User: The target is a type II toxin-antitoxin system VapC family toxin from Chromatiaceae.

Target sequence: MSLLDSSGWIEYFAEGPNAERFAPVVDDTSSLLVPTIVLHEVYRWADREGGESAASRSMATMQTGIVIDLDSDLAIASARAARNHRLPTADSIVYASAQSRGAIVWTQDEDFRDLPGVRYFPKVKVKRGA

Starting antibody Fv, heavy (HC) and light (LC) chains each numbered sequentially: VH: EVQLVESGGGLVQPGGSLRLSCAASGFTISNAVMHWVRQAPGKGLEWIGEIAPSLGTTNVHEKFKDRFTISVDKAKNSAYLQMNSLRAEDTAVYYCTRENLGFLRPNGLDVWGQGTLVTVSS VL: DIQLTQSPSSLSASVGDRVTITCRASESIKFFGKHRYQWYQQKPGKAPKLLIYAISRLQSGVPSRFSGSGSGTDFTLTISSLQPEDFATYYCQQIGEVITFGQGTKLEIK

A model of the two together, with the target as the first chain:
């Protein structure tokens, strides 16, 4: 089981330098967890970048995975994760979601870099004019 | 093997209605965004709108929103264009076309039907 | 809506010629963080055929004599050595909140 966070999804859609690292995760839809907070964050990014058309495409792609709602148990677990790992709210929901299903978090977000059950890929800077 | 086939075109009077069908084979339309594009005789390509079948969301160009509706039937693997209040300037060949949502596939209309002619005339 | 203006509107050329068709957008548009422009070929009585996507990527089955380039608001389609089957009308297209096509460039035999 894998969980791609918003930073990973954005890299995938934008075809950034690490997109090919995330592509196998996205392709294995039966093993891909998609928390609703990640849908929210990617929707906002896609809407900024290309409006409803871009947002609609990103949502259609992401929802081929296993969508996980934020229920009471997960909300409470995420609050504990935030305290225990000093995570921002959205990141704590992502991490708790992954732990609830035994999933590995795939991410470019350094807030996760030292946590167990994470595959961290630092963002690669793209030179201007490349 | 991948095919789109439009049907339902024909002669219709001004003010009339017509429903076009687009049958897909060789792929599942829920894995794509389906588009309608028209071409008036001797003119260029004009985008009408799109539907994401997995979500049921549509995006119809403002020019057509009041008269044209896009829908899908996932069980029949088909998309539809409902056209109402037709005018002479709606005379065109109507194409359905596919945008694939597959891995690292940027937006492009990679499969087109052969088109169906709609003629709006008294 | 974004306007795409193609240049030239028509062009006469001979087999073996190198031709360049230009598409200019009325403003710089990114879709998923990148400029995403496509090129299509259309022959009389036929549906359009995708040639180039994402500015410069060649669609499967398209001959390597076709290439795309550009940035910002200016994009080009180049055919390095015209073949008899390349005489057609060419359209550029962009993705944004709406999809827009250029007005077309008719490429005719000289």
């Amino acid at each position: 089981m894998s969980l791609l966070d918003s930073s990973g999804w954005i890299e995938y859609f934008a075809e950034g330098p690490n997109a090919e690292r995330f592509a196998p995760v996205v392709d294995d839809t039966s093993s891909l967890l998609v928390p609703t907070i990640v849908l929210h964050e990617v929707y906002r990014w896609a809407d900024r970048e290309g409006g409803e058309s871009a947002a609609s495409r990103s949502m259609a792609t992401m929802q081929t995975g296993i969508v996980i709602d934020l229920d009471s148990d997960l909300a409470i677990a995420s609050a504990r994760a935030a305290r225990n790992h000093r995570l921002p709210t959205a990141d704590s929901i992502v991490y708790a979601s992954a732990q609830s299903r035994g999933a590995i978090v795939w991410t470019q977000d350094e807030d996760f870099r030292d946590l167990p059950g994470v595959r961290y890929f630092p963002k690669v800077k793209v030179k201007r004019g490349a | 093997e991948v095919q789109l086939v439009e049907s339902g075109g024909g002669l219709v009077q001004p003010g009339g209605s017509l429903r076009l069908s687009c049958a897909a084979s060789g792929f599942t339309i829920s894995n794509a965004v389906m588009h309608w594009v028209r071409q008036a005789p001797g003119k260029g390509l004009e985008w009408i709108g799109e539907i994401a079948p997995s979500l049921g969301t549509t995006n119809v160009h403002e020019k057509f929103k009041d008269r044209f509706t896009i829908s899908v039937d996932k069980a029949k693997n088909s998309a539809y264009l409902q056209m109402n209040s037709l005018r002479a300037e709606d005379t065109a060949v109507y194409y359905c076309t596919r945008e694939n949502l597959g891995f690292l596939r940027p937006n492009g209309l990679d499969v087109w039907g052969q088109g169906t002619l709609v003629t709006v005339s008294s | 809506d974004i306007q795409l203006t193609q240049s030239p509107s028509s062009l006469s050329a001979s087999v073996g010629d190198r031709v360049t068709i230009t598409c200019r957008a009325s403003e710089s548009i990114k879709f998923f963080g990148k400029h995403r422009y496509q090129w299509y070929q259309q022959k009389p009585g036929k549906a359009p055929k995708l040639l180039i996507y994402a500015i410069s990527r060649l669609q499967s089955g398209v001959p390597s004599r076709f290439s795309g380039s550009g940035s910002g608001t200016d994009f080009t389609l180049t055919i390095s050595s015209l073949q008899p089957e390349d005489f057609a009308t060419y359209y550029c297209q962009q993705i944004g909140e709406v999809i827009t096509f250029g007005q077309g460039t008719k490429l005719e035999i000289k």

Reply: All structures and effects here are computed predictions of the binding interface, not measurements.

User: What happens with methionine in place of HC Glu99 and proline in place of HC Asn100, in CDR-H3? Glu99 forms a salt bridge with target Arg57, while Asn100 has no steady contact.

Reply: Predicted affinity decreases, so the starting design remains the parent sequence. Neither new residue holds the target, and HC Val33 and Leu101 also lose target Arg57. Removing the arginine's charge partner probably hurts, though proline may distort the loop too.

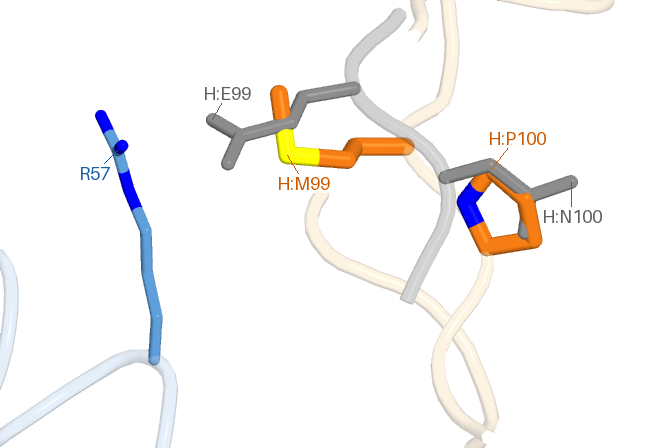
HC Met99 and Pro100 with target Arg57; old side chains are gray, new ones orange and target residues blue. Here and below, any dashes link polar atoms that lie close in one sampled model; the text follows the consensus of the predictions, so the two can differ.

User: In CDR-L1, LC Gly33 grazes target Glu49 and LC Lys34 rests against target Glu15. How about glutamate in place of Gly33 and glutamine in place of Lys34?

Reply: Predicted affinity decreases sharply, and the pair is dropped. No reliable pose emerges, so any reason is tentative, but the loop becomes more negative beside the target's glutamates.

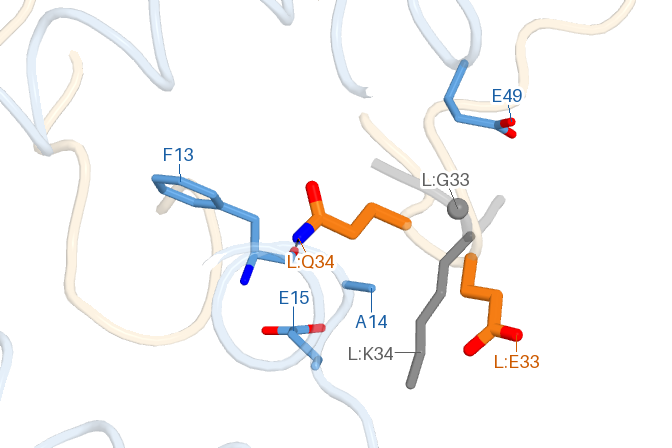
LC Glu33 and Gln34 with target Phe13, Ala14, Glu15 and Glu49.

User: Take isoleucine in place of HC Phe103, aspartate in place of HC Asn107 and tyrosine in place of LC Lys34. Phe103 lies against target Tyr12, Asn107 has no stable contact, and Lys34 meets target Glu15.

Reply: This variant decreases predicted affinity and is set aside. Its placement is uncertain. Losing an aromatic contact or a positive charge could matter, but the changes cannot be separated.

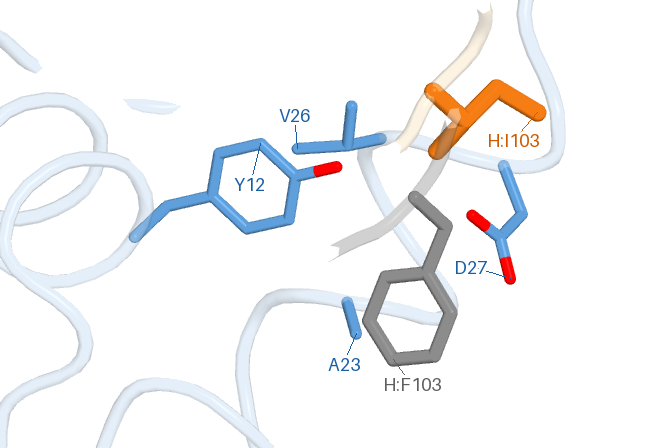
HC Ile103 with target Tyr12, Ala23, Val26 and Asp27.

User: What about valine in place of both HC Thr57, which hydrogen-bonds to target Ser56 from CDR-H2, and LC Lys34, beside target Glu15?

Reply: The parent sequence stays, as predicted affinity decreases. HC Val57 touches target Glu52 and Ser56 but has no hydroxyl for the hydrogen bond, and LC Val34 only brushes target Ala14 and Glu15. These polar spots probably prefer polar partners.

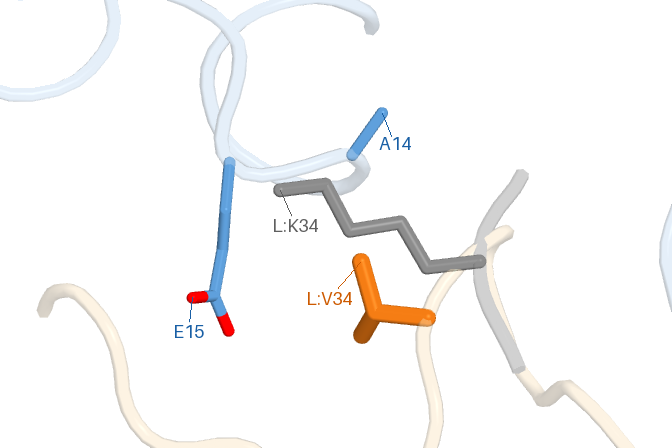
LC Val34 with target Ala14 and Glu15.

User: HC Leu104 contacts target Tyr12, and LC Phe32 sits among target Phe13, Trp45, Ala54, Arg57 and Ser58. What comes of lysine in place of Leu104 and tyrosine in place of Phe32?

Reply: Predicted affinity increases greatly, and this becomes the parent sequence. LC Tyr32 keeps the packing against target Phe13, Trp45 and Ala54. It adds hydrogen bonds to the Ser58 side chain and the Ala54 and Ser58 backbone, and its own backbone bonds to that of target Glu49. HC Lys104 has no steady contact, so the likelier source of the gain is tyrosine, whose hydroxyl can satisfy polar groups beside the ring.

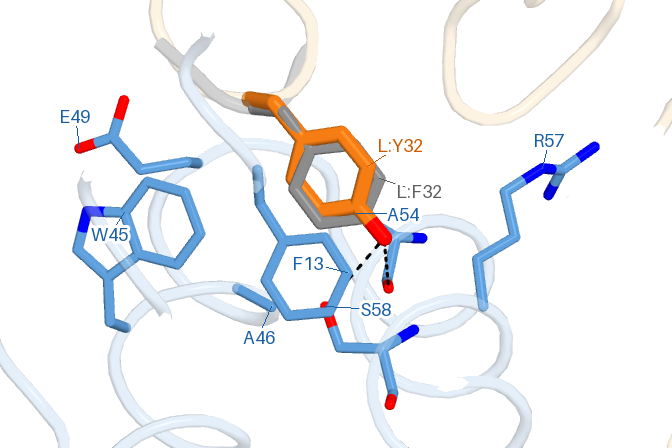
LC Tyr32 with target Phe13, Trp45, Glu49, Ala54 and Ser58.

User: Suppose CDR-H3 gets isoleucine in place of HC Lys104, proline in place of HC Arg105 and arginine in place of HC Pro106. None of the old residues touches the target consistently.

Reply: There is an increase in predicted affinity, and all three changes carry forward. HC Arg106 forms a salt bridge with target Glu15 and hydrogen-bonds to the Tyr12 and Phe13 backbone, while Ile104 and Pro105 make no steady contact in this model. Moving the arginine along the loop plausibly brings its charge within reach of the acid, though proline may also reshape the loop.

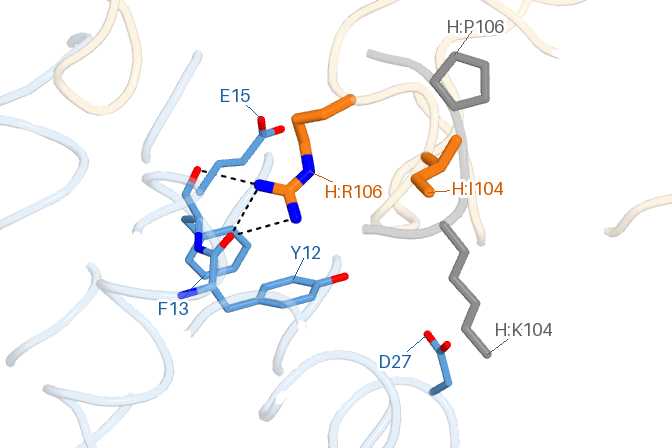
HC Arg106 and Ile104 with target Tyr12, Phe13, Glu15 and Asp27.

User: And isoleucine in place of HC Ala52, in CDR-H2, with arginine in place of HC Asn100? Neither has a lasting target contact.

Reply: Predicted affinity increases, making this the parent sequence. HC Ile52 lies against target Ser56 and Arg57, probably filling space that alanine left empty. HC Arg100 has no steady contact, so its share is unclear. The gain comes even though HC Arg106 loses its salt bridge and HC Leu55 leaves target Met59.

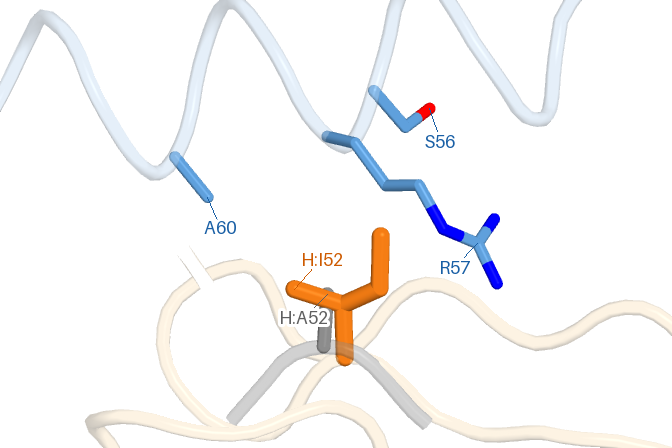
HC Ile52 with target Ser56, Arg57 and Ala60.

User: HC Leu55 now rests on target Ser56 and Ala60, and HC Pro105 skims target Glu15. How do histidine in place of Leu55 and asparagine in place of Pro105 fare?

Reply: They decrease predicted affinity and are not kept. HC His55 only grazes target Met59, Ala60 and Gln63, while Asn105 stays marginal at Glu15. Leucine's flexible, nonpolar side chain probably fits this helix face better than a polar ring.

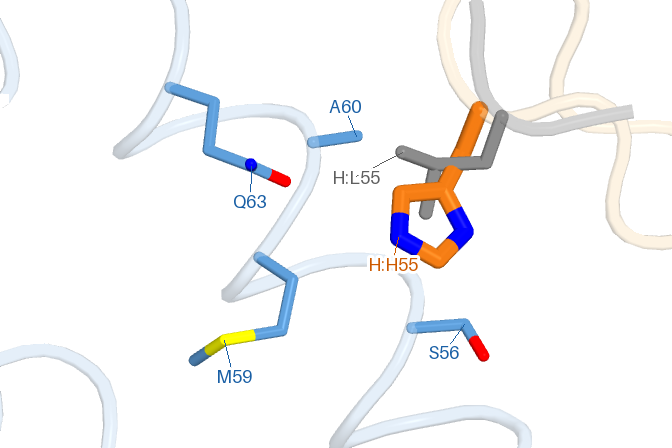
HC His55 with target Ser56, Met59, Ala60 and Gln63.

User: What does tyrosine in place of HC Leu101 do, alongside serine in place of LC Glu97 in CDR-L3? They contact target Arg57 and Gly51, respectively.

Reply: A large decrease in predicted affinity leaves the parent sequence unchanged. HC Tyr101 shifts to target Ala60 and Thr61, and the short LC Ser97 scarcely reaches target Gly50 and Ser53. Both original contacts vanish, and either loss could be responsible.

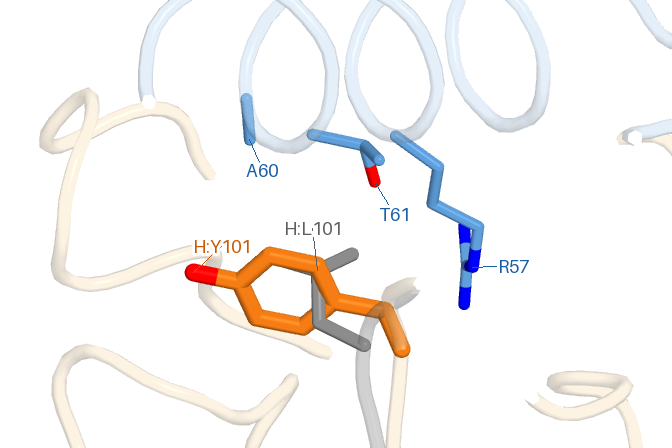
HC Tyr101 with target Arg57, Ala60 and Thr61.

User: HC Val33, in CDR-H1, packs against target Arg57, and HC Asn59 lightly touches target Ser53. What about glutamate in place of Val33 and tyrosine in place of Asn59?

Reply: Predicted affinity decreases steeply, so neither is retained. With no trustworthy pose, the cause is open. Target Arg57 already pairs with HC Glu50 and Glu99, so another acid may crowd them, or the tyrosine may be too bulky.

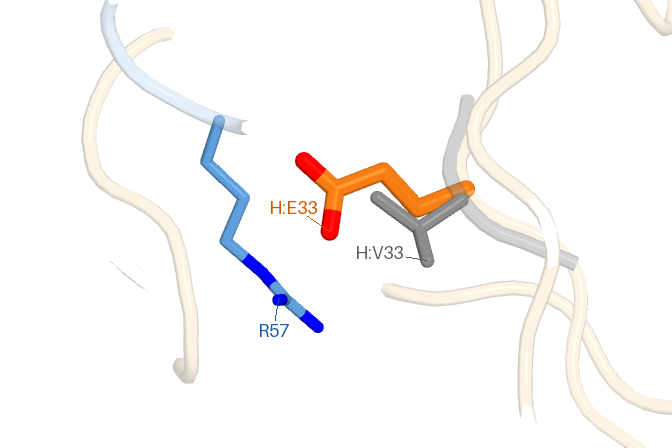
HC Glu33 with target Arg57, with the variant overlaid on the parent sequence's pose.

User: Consider leucine in place of HC Ile52, phenylalanine in place of LC Tyr32 and threonine in place of LC Gly33. Ile52 contacts target Ser56 and Arg57, Tyr32 packs and hydrogen-bonds between target Phe13 and Ser58, and Gly33 grazes target Glu49.

Reply: The variant is discarded after a large decrease in predicted affinity. LC Phe32 still packs but makes none of tyrosine's hydrogen bonds, and HC Leu52 loses target Arg57. LC Thr33 rests on target Glu49, while LC Lys34 loses its bonds to the target Ala14 and Glu15 backbone. The missing hydroxyl is a likely contributor, though replacing glycine may also strain the loop.

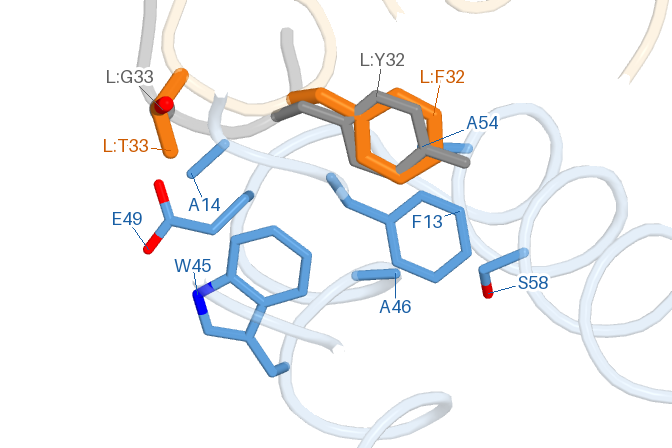
LC Phe32 and Thr33 with target Phe13, Trp45, Glu49, Ala54 and Ser58.

User: How about isoleucine in place of HC Leu55, which lies on target Ser56 and Ala60, and arginine in place of HC Leu101, which lies on target Arg57?

Reply: Predicted affinity decreases markedly, and both leucines stay. The pose is unreliable. Repulsion between HC Arg101 and target Arg57 is plausible, but isoleucine's different branching could also fit poorly.

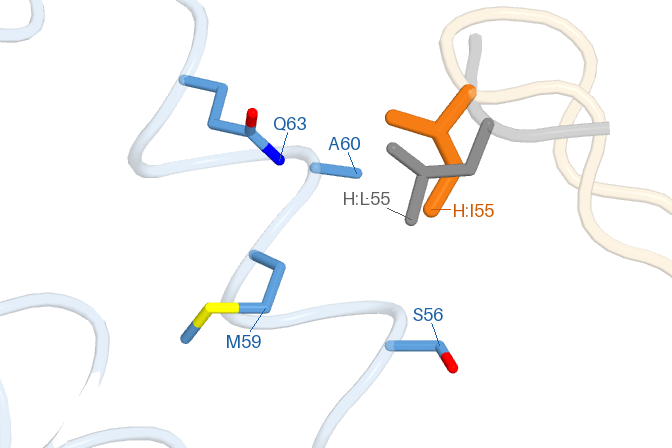
HC Ile55 with target Ser56, Met59, Ala60 and Gln63.

User: HC Arg106 makes a backbone hydrogen bond with target Glu15. LC Arg36 forms a salt bridge with that glutamate and bonds to the target Phe13 backbone. What follows from tyrosine in place of Arg106 and lysine in place of Arg36?

Reply: Predicted affinity decreases, and the parent sequence stands. HC Tyr106 has no steady contact. LC Lys36 keeps the salt bridge but loses the Phe13 bond, and LC Lys34 loses its bonds to the target backbone. Charge alone seems insufficient on this stretch.

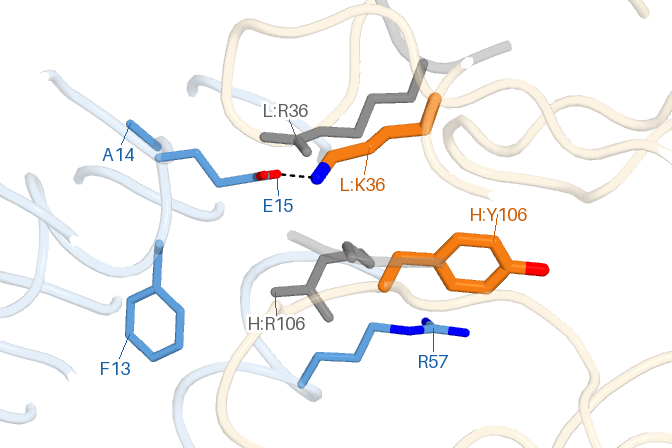
LC Lys36 and HC Tyr106 with target Phe13, Ala14, Glu15 and Arg57.

User: What if lysine in place of LC Arg36 comes with leucine in place of HC Ser54, which just brushes target Ala60?

Reply: This pair also decreases predicted affinity and is left behind. HC Leu54 packs against target Ala60 and HC Arg106 gains a hydrogen bond to target Tyr12, yet LC Lys36 again misses the Phe13 backbone. The recurring loss suggests that arginine's broad guanidinium group reaches both acid and backbone where lysine cannot.

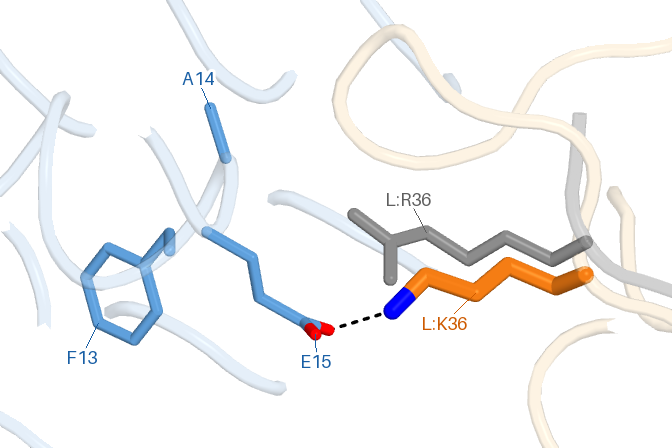
LC Lys36 with target Phe13, Ala14 and Glu15.

User: Take arginine in place of HC Ile52, which sits on target Ser56 and Arg57, and phenylalanine in place of LC Tyr32, with its hydrogen bonds to target Glu49, Ala54 and Ser58.

Reply: The decrease in predicted affinity is large, and neither change survives. No dependable pose is found, but the variant both removes the hydroxyl and puts a positive charge near target Arg57, and either could be costly.

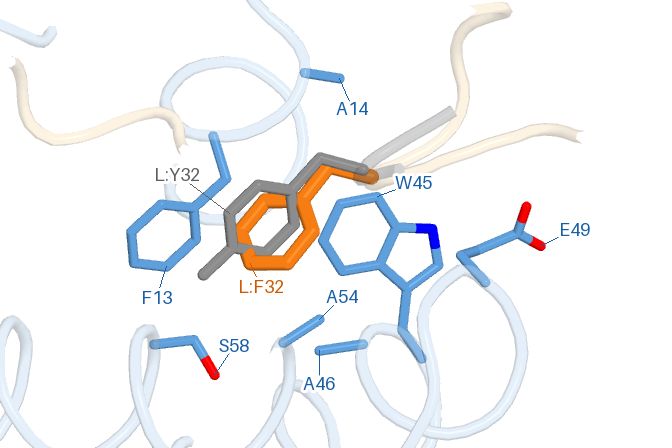
LC Phe32 with target Phe13, Trp45, Glu49, Ala54 and Ser58.

User: What about histidine in place of HC Glu99, the salt-bridge partner of target Arg57, and arginine in place of LC Lys30, which skims target Glu49 and Gly50?

Reply: Predicted affinity decreases, so the parent sequence holds. HC His99 touches and hydrogen-bonds to target Arg57, and HC Phe103 gains contact with target Asp27. LC Arg30 stays peripheral, also grazing target Ala130. As with methionine, losing the negative charge at HC position 99 is the probable cost.

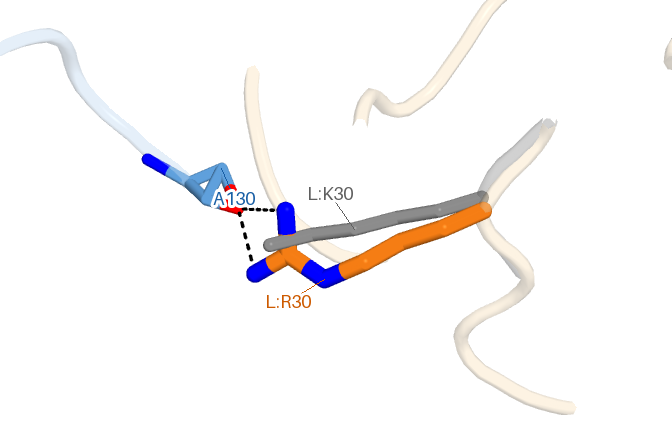
LC Arg30 with target Ala130.

User: Which design is best overall?

Reply: It is the parent sequence carrying HC Ile52, Arg100, Ile104, Pro105 and Arg106 with LC Tyr32. Predicted affinity increases greatly over the start, and the modelled interface is confident. In this complex, HC Ile104 also settles against target Tyr12, Glu15, Ala19 and Ala23.

Its sequence: VH: EVQLVESGGGLVQPGGSLRLSCAASGFTISNAVMHWVRQAPGKGLEWIGEIIPSLGTTNVHEKFKDRFTISVDKAKNSAYLQMNSLRAEDTAVYYCTRERLGFIPRNGLDVWGQGTLVTVSS VL: DIQLTQSPSSLSASVGDRVTITCRASESIKFYGKHRYQWYQQKPGKAPKLLIYAISRLQSGVPSRFSGSGSGTDFTLTISSLQPEDFATYYCQQIGEVITFGQGTKLEIK

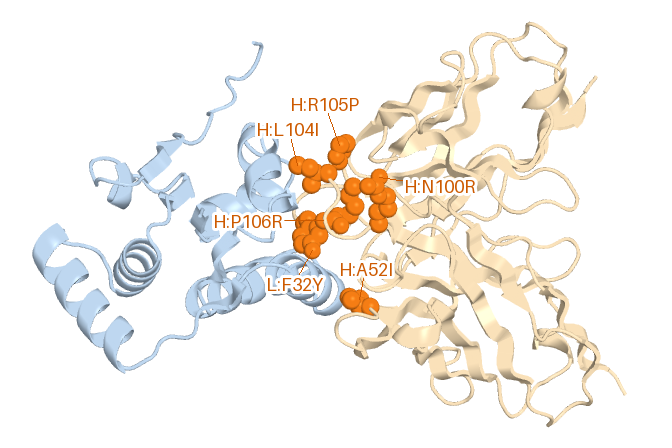
The whole final complex, with the target pale blue, the binder pale orange and side chains that differ from the start as orange spheres.

User: What does this target want from a binder?

Reply: The predictions favor surrounding target Arg57 with acids at HC Glu50 and Glu99 and nonpolar side chains at HC Val33, Ile52, Leu101 and LC Phe31, with HC Leu55 farther along the same helix. They favor tyrosine at LC position 32, packing against target Phe13 and Trp45 while hydrogen-bonding around Ser58. Target Glu15 and the adjoining backbone suit positively charged hydrogen-bond donors: LC Lys34, LC Arg36 and HC Arg106.

Every variant combines changes, so single-residue preferences remain inferences. With that limit, the predictions argue against removing the acid at HC position 99, adding positive charge beside target Arg57, making CDR-L1 more negative, replacing LC Arg36 with lysine, or giving up the hydroxyl of LC Tyr32.